# Mutating a nanobody against a Zixibacteria cytoplasmic protein

The starting design is a nanobody that sits against the strands and an adjoining helix of a cytoplasmic protein from the candidate division Zixibacteria. The target sequence may be just one domain of that protein.

Target: MVVGICTIELHLPESSSLKSKRQILKRIKDRIRNRFNVSLAEVENNDLWQRTTLGVAAVANQGKFVNQVLSQVIEHLHKESGVVVLDYSMELW

Starting nanobody: QVQLVESGGGLVQAGASLRLSCAASGSISSSNILLMGWYRQAPGKQRELVAAITPGDGYINYADSVKGRFTISRDRAKNMVYLQMNSLKPEDTAVYYCNFIFRIRRDIEDSWGQGTQVTVSS

Folding the sequences together gives this model.
């Protein structure tokens, strides 16, 4: 069993309030959950309307499959309108 | 501290081109830069992202309203970022701001230029 954790720093340039940030993030999180077999949550609350940190976790029987699904989530976010991936880090256990 | 200075703005007619430049001065490590980009703000409107480069993965993001007309580029050696603006429209009229986002230890910080005015007349 391999567990992968990806921490993703996002910029939300179209967000104008905490309410609009929540709406944008709900859309993004729903699309990820619908497409990928992963667990995700916002892991760091900052007061900035245009930034968030997502935590994404995956489990599989081989590290290459965990790496593939987490990399696919990153690629999906690069294609998502209104979201910029600032940075990410990945750990396999 | 990173200081950003924009240049290249002006008054032009619709359909014209302009090239904006942003010079970064001060001590900066390219490995700490997360985003280099351009925002704009028209009177009475919110500041919006126009174009950005994320150096770590090489992705470039454009606002839908400028895709195919604007091109962002960088000069790594000079810590410069550019915005080539073609086929300008009156709705592109705004103050254009250069923005760098960078990591300092655990913190993510940004630096903003003073802005350069772009005015597109019909």
């Amino acid at each position: 069993m391999v567990v992968g954790i990806c921490t993703i720093e996002l910029h939300l340039p179209e967000s104008s309030s905490l309410k609009s940030k929540r709406q944008i993030l709900k859309r993004i999180k729903d699309r990820i959950r619908n497409r990928f077999n992963v667990s995700l949550a916002e892991v760091e609350n900052n007061d900035l309307w245009q930034r968030t940190t997502l935590g994404v976790a995956a489990v599989a029987n081989q590290g290459k499959f965990v790496n593939q699904v987490l990399s696919q989530v990153i690629e999906h976010l690069h294609k998502e309108s209104g979201v910029v991936v600032l940075d990410y880090s990945m750990e396999l256990w | 501290q990173v200081q950003l200075v924009e240049s290249g703005g002006g008054l032009v007619q619709a359909g014209a081109s302009l090239r904006l430049s942003c010079a970064a001065s001060g001590s900066i490590s390219s490995s700490n830069i997360l985003l280099m980009g351009w925002y704009r703000q028209a009177p009475g409107k919110q500041r919006e992202l126009v174009a950005a480069i994320t150096p770590g993965d090489g992705y470039i993001n454009y606002a839908d309203s400028v895709k195919g007309r604007f091109t962002i580029s960088r000069d790594r050696a000079k810590n410069m970022v550019y915005l080539q603006m073609n086929s300008l429209k009156p709705e592109d009229t705004a103050v254009y701001y250069c923005n760098f986002i960078f990591r300092i230890r655990r913190d993510i910080e940004d630096s903003w230029g003073q802005g350069t005015q772009v005015t597109v007349s019909s």

Every structure and outcome here is computed, and none has been checked by experiment. Numbering runs sequentially along each chain, without an antibody scheme.

The nanobody's Leu34 and Leu35 (CDR1) and Ile101 (CDR3) gather around target Leu86. CDR2 reaches target Glu75, His78 and Val84, while CDR3 also meets target Glu9, Arg51 and Asp87. Framework residues Tyr39 and Leu49 cover target Pro13, with Tyr39 hydrogen bonding to target His11.

Each trial mutates the template, meaning the best nanobody so far, and is compared with it.

## Trial 1: Thr54His

Thr54, in CDR2, only grazes target Val84 and Val85. Histidine here is predicted to be damaging. The variant finds no reliable pose, perhaps because a ring is too bulky so close to the target strand.

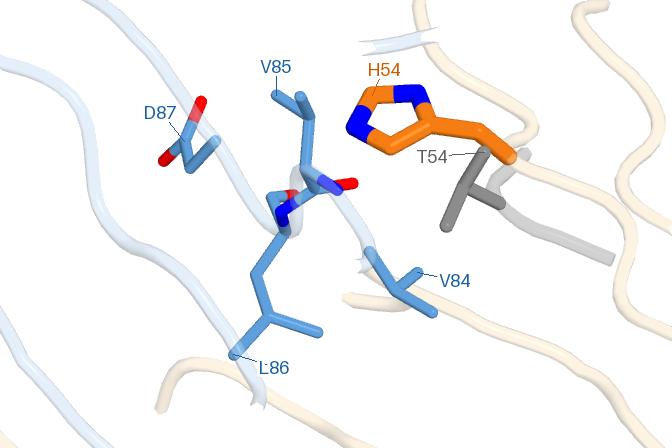
Thr54His beside target Val84 to Asp87, with the old side chain gray, the new one orange and target residues blue. These views use one predicted model apiece and draw its polar contacts as dashes; the text follows the consensus of the predictions, so the two can differ.

## Trial 2: Asp110Tyr

Asp110, in CDR3, has no lasting contact with the target. Tyrosine is predicted to be tolerated, and the template stays. The new side chain packs against target His11 and hydrogen bonds to it, but with no net benefit.

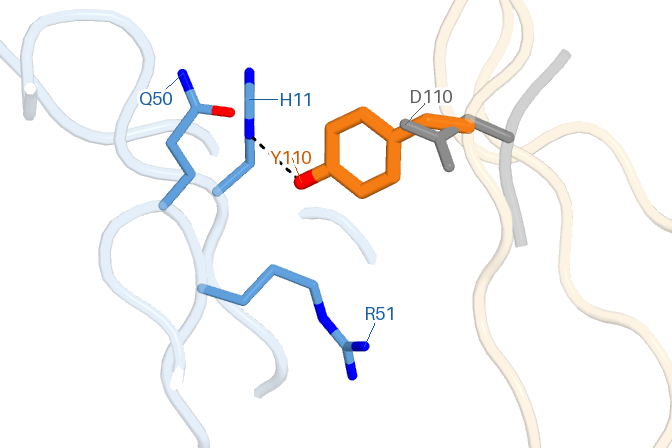
Asp110Tyr with target His11, Gln50 and Arg51.

## Trial 3: Asp110Arg

The same unengaged aspartate now has its charge reversed. This is predicted to be neutral, so the template is unchanged. Arg110 packs on target Trp93, but the nanobody takes a different pose, so the result says little about arginine in the original arrangement.

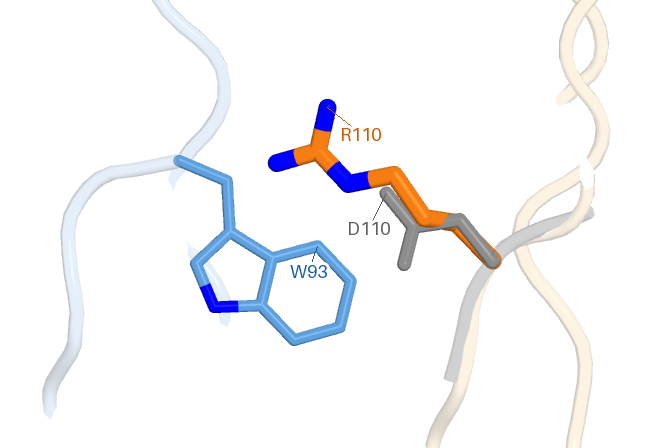
Asp110Arg near target Trp93, with the old binder laid onto the new pose.

## Trial 4: Thr54Asp

Aspartate replaces the threonine that brushes target Val84 and Val85. The mutation is predicted to be severely damaging, and no dependable pose emerges. A carboxylate would probably pay heavily for shedding water beside these nonpolar residues.

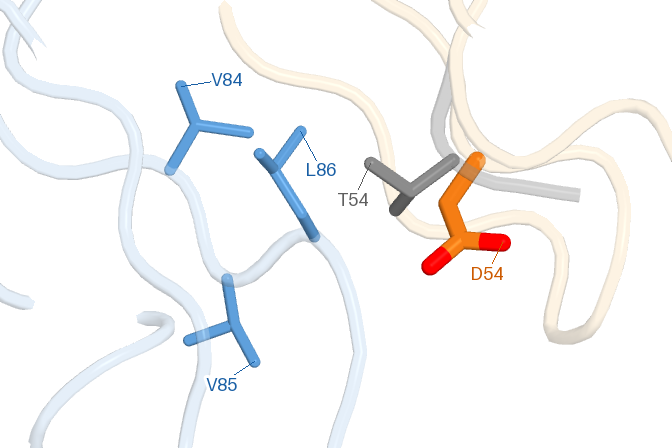
Thr54Asp near target Val84, Val85 and Leu86, with the variant laid onto the earlier design's pose.

## Trial 5: Thr54Ala + Ile101Val

Two side chains shrink: Thr54, at the fringe of target Val84 and Val85, and Ile101, which packs on target Leu86. Together they are predicted to be very damaging. The pose becomes uncertain, possibly through lost packing, though neither mutation can be blamed individually.

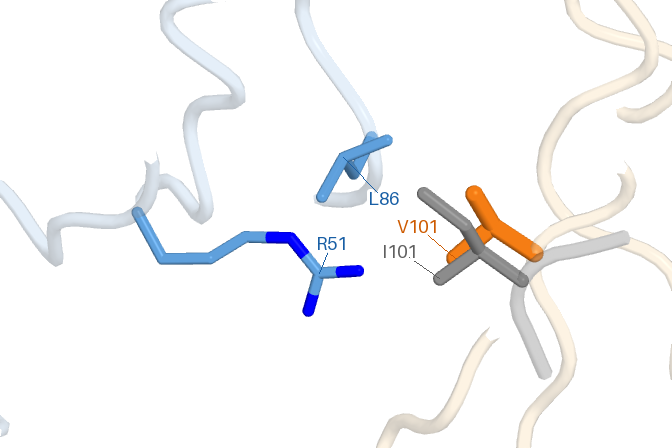
Ile101Val with target Arg51 and Leu86.

## Trial 6: Phe102Tyr

Phe102, in CDR3, makes no regular contact with the target. Adding a hydroxyl is predicted to be tolerated, without improving on the template. Tyr102 also stays clear of the target, which likely explains the indifference.

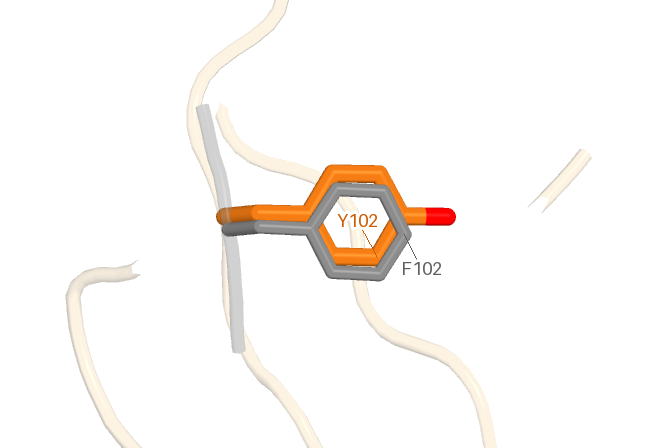
Phe102Tyr, with no target residue near enough to draw.

## Trial 7: Leu35Tyr

Leu35 rests on target Leu86. The larger tyrosine is predicted to be tolerated, and the template stands. It keeps that contact and extends to target His11, so there seems to be room for a ring, though little reward.

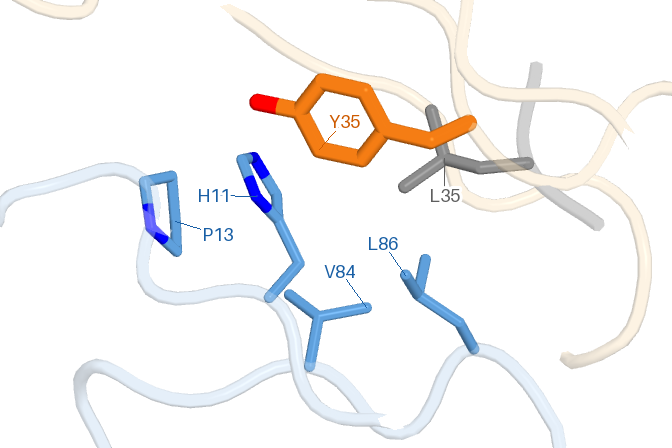
Leu35Tyr among target His11, Pro13, Val84 and Leu86.

## Trial 8: Arg103Gln

Arg103, in CDR3, forms a salt bridge with target Asp87. Glutamine is predicted to be strongly damaging. The nanobody no longer docks convincingly, suggesting that a shorter, uncharged amide cannot replace the arginine at this acidic patch.

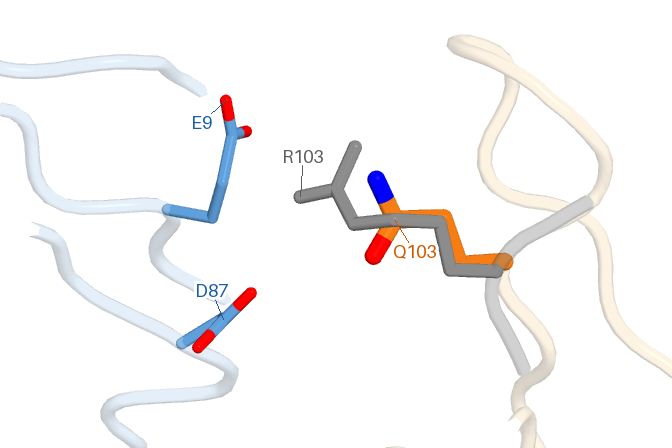
Arg103Gln with target Glu9 and Asp87.

## Trial 9: Leu34Ile + Asp57Asn

Leu34 packs on target Leu86 and Asp87, and Asp57 in CDR2 hydrogen bonds to target His78. Conservative as it looks, the pair is predicted to be highly damaging, leaving no trustworthy pose. The shifted branch at position 34, the lost charge at 57, or both could be responsible.

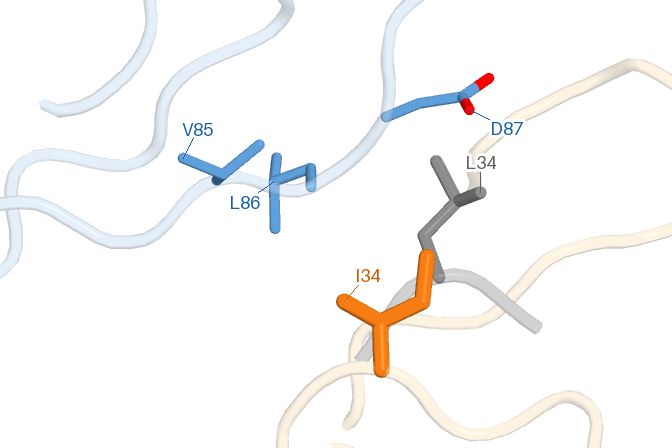
Leu34Ile beside target Val85, Leu86 and Asp87.

## Trial 10: Ile104Pro

Ile104, in CDR3, does not consistently touch the target. Proline is predicted to be neutral and is not carried forward. It makes no steady contact either, although neighboring Arg103 gains a salt bridge with target Glu9. The loop apparently accepts the constraint.

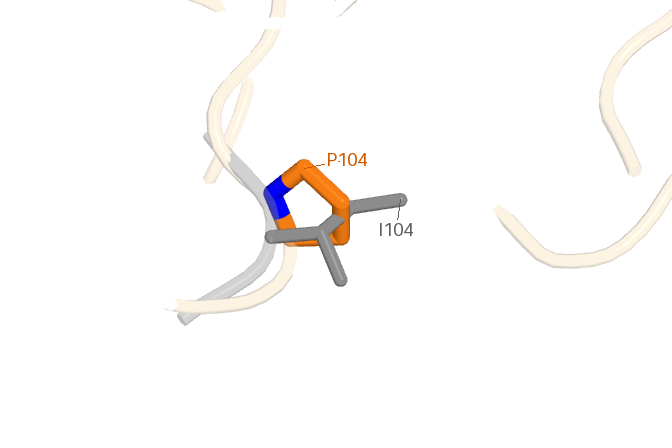
Ile104Pro, with no target residue within drawing range.

## Trial 11: Tyr59Trp

Tyr59, in CDR2, packs on target His78 and hydrogen bonds to target Glu75. Tryptophan is predicted to be tolerated, leaving the template as it is. The packing survives while the hydrogen bond goes, so that bond looks dispensable when an aromatic ring remains against the helix.

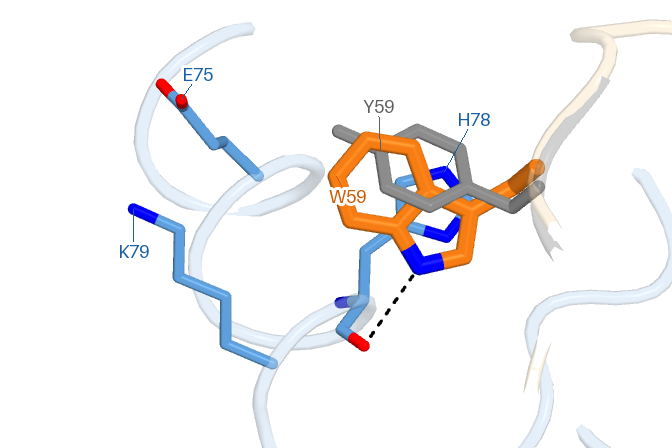
Tyr59Trp with target Glu75, His78 and Lys79.

## Trial 12: Leu34Pro

This time Leu34, which lies against target Leu86 and Asp87, is mutated alone. Proline is predicted to be severely damaging, and the model cannot settle on a pose. It lacks leucine's reach and restricts the backbone, either of which could unseat CDR1.

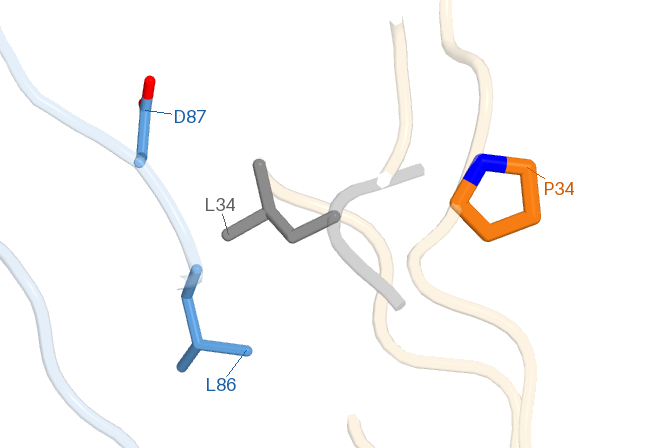
Leu34Pro near target Leu86 and Asp87, with the variant laid onto the earlier design's pose.

## Trial 13: Gly56Ile

Gly56, in CDR2, has no side chain and no persistent target contact. Isoleucine is predicted to be advantageous, and this variant becomes the template. Ile56 packs on target Tyr88, while the nanobody's Asp57 now packs on target His78 and Tyr88 and hydrogen bonds to the latter. The added hydrocarbon probably covers unused aromatic surface and helps seat the loop.

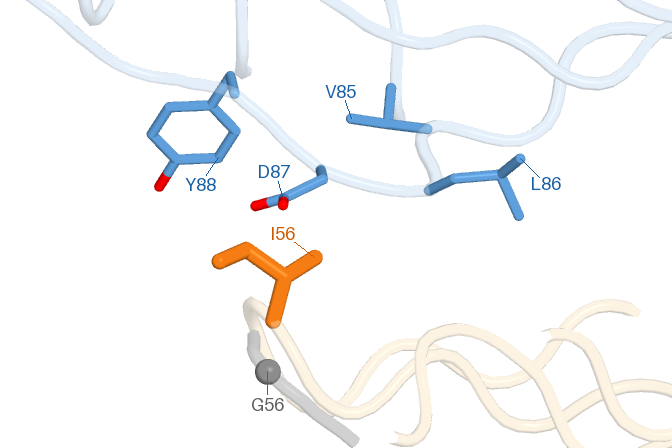
Gly56Ile alongside target Val85 to Tyr88.

## Trial 14: Pro55Ser + Ile108Ser

Pro55, in CDR2, has no stable target contact. Ile108, in CDR3, packs on target Glu9 and Arg51, with a backbone hydrogen bond to the arginine. The combination is predicted to be advantageous, and both serines join the template.

Ser55 stays out of contact, Ser108 hydrogen bonds to target Glu9 and Arg51, and the nanobody's Ile101 gains packing on that arginine. A small polar residue may suit these charged neighbors better, but freeing the backbone at position 55 could also contribute.

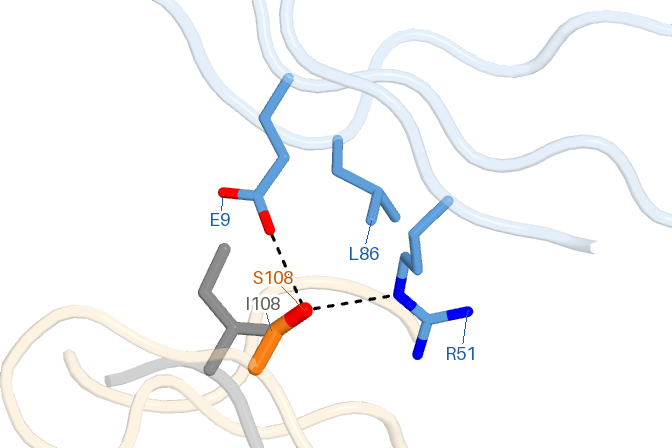
Ile108Ser with target Glu9, Arg51 and Leu86.

## Trial 15: Ile101Leu

In the current template, Ile101 packs on target His11, Arg51 and Leu86. Its isomer leucine is predicted to be very damaging, with no credible pose. Size and hydrophobicity are preserved, so shape probably matters here, as would also fit the earlier pair containing valine.

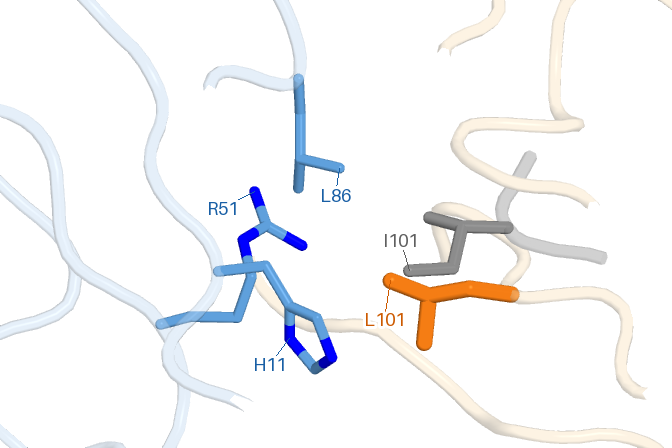
Ile101Leu among target His11, Arg51 and Leu86.

## Trial 16: Leu35Val

Leu35 still packs on target Leu86. Shortening it to valine is predicted to be advantageous, and the variant takes over as template. Val35 contacts target Val84 as well as Leu86. The nanobody's Thr54 now packs on target His78 and hydrogen bonds to the backbone of target Val85, while Ser108 loses its bond to target Glu9. Since tyrosine was tolerated, simple crowding seems an unlikely explanation; valine may instead let the neighboring CDR2 settle more snugly.

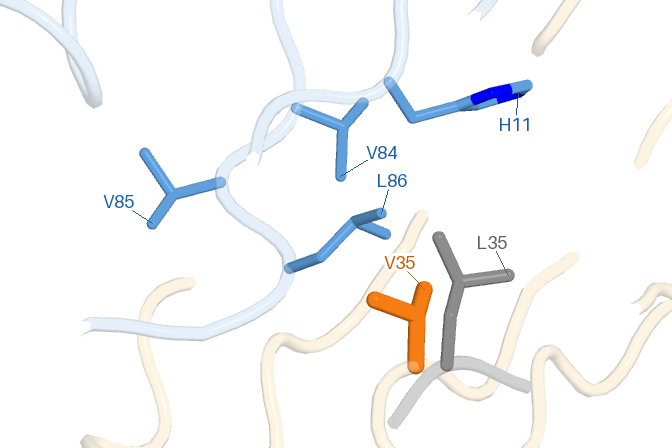
Leu35Val with target His11, Val84, Val85 and Leu86.

## Trial 17: Thr54Gly

Thr54 now leans on target His78 and hydrogen bonds to the target Val85 backbone. Removing its side chain is predicted to be strongly damaging. Gly54 holds no steady contact and the nanobody's Leu49 leaves target Pro13, although Asn61 gains a hydrogen bond to the target His78 backbone. Taken with the other replacements, this suggests that the site needs threonine's compact, uncharged combination of methyl and hydroxyl.

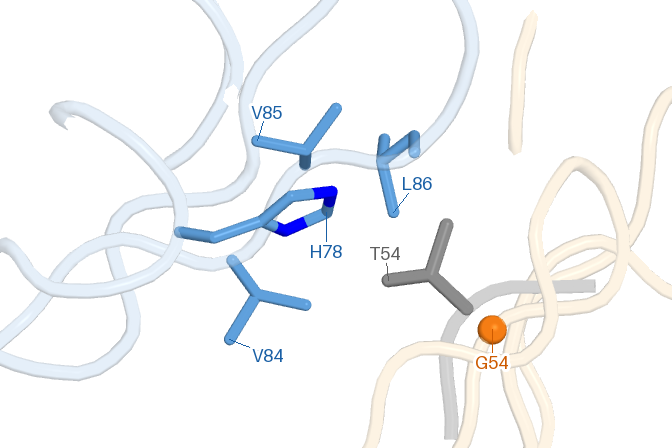
Thr54Gly with target His78, Val84, Val85 and Leu86.

## The resulting design

The best design is the template from trial 16, carrying Leu35Val + Pro55Ser + Gly56Ile + Ile108Ser. It is predicted to be far better than the start, with a confidently modelled interface. In it, Arg103 forms salt bridges with target Glu9 and Asp87, and Asp110 forms one with target Arg51.

Final nanobody: QVQLVESGGGLVQAGASLRLSCAASGSISSSNILVMGWYRQAPGKQRELVAAITSIDGYINYADSVKGRFTISRDRAKNMVYLQMNSLKPEDTAVYYCNFIFRIRRDSEDSWGQGTQVTVSS

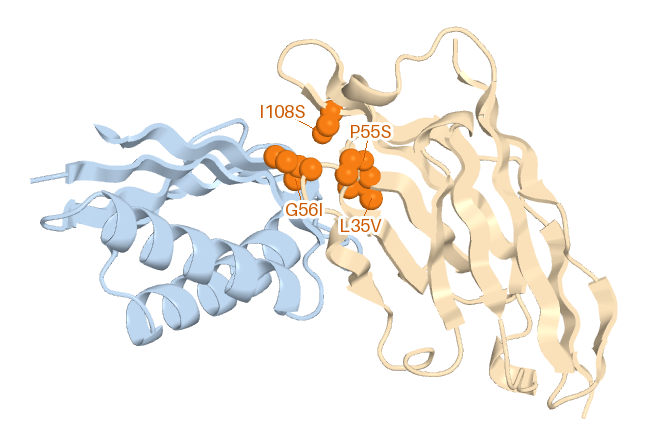
The final complex, with the target pale blue, the binder pale orange and side chains that differ from the start as orange spheres.

## What this target wants

The predictions favor closely fitted aliphatic side chains around target Leu86: leucine at nanobody position 34, valine at 35 and isoleucine at 101. In CDR2 they favor threonine at 54 against the target Val85 backbone, a hydrophobic side chain at 56 on target Tyr88, and an aromatic at 59 on target His78. Asp57 links target His78 and Tyr88, though it was never tested alone, and the untested framework residues Tyr39 and Leu49 still cover target Pro13.

At the charged patch of target Glu9, Arg51 and Asp87, the predictions favor arginine at nanobody position 103 and serine at 108, the latter tested only together with serine at 55. The mutations tried at 102, 104 and 110 offer no predicted gain. The changes to avoid are replacing Thr54, removing the charge of Arg103, putting proline at 34 and reshaping Ile101, even to leucine.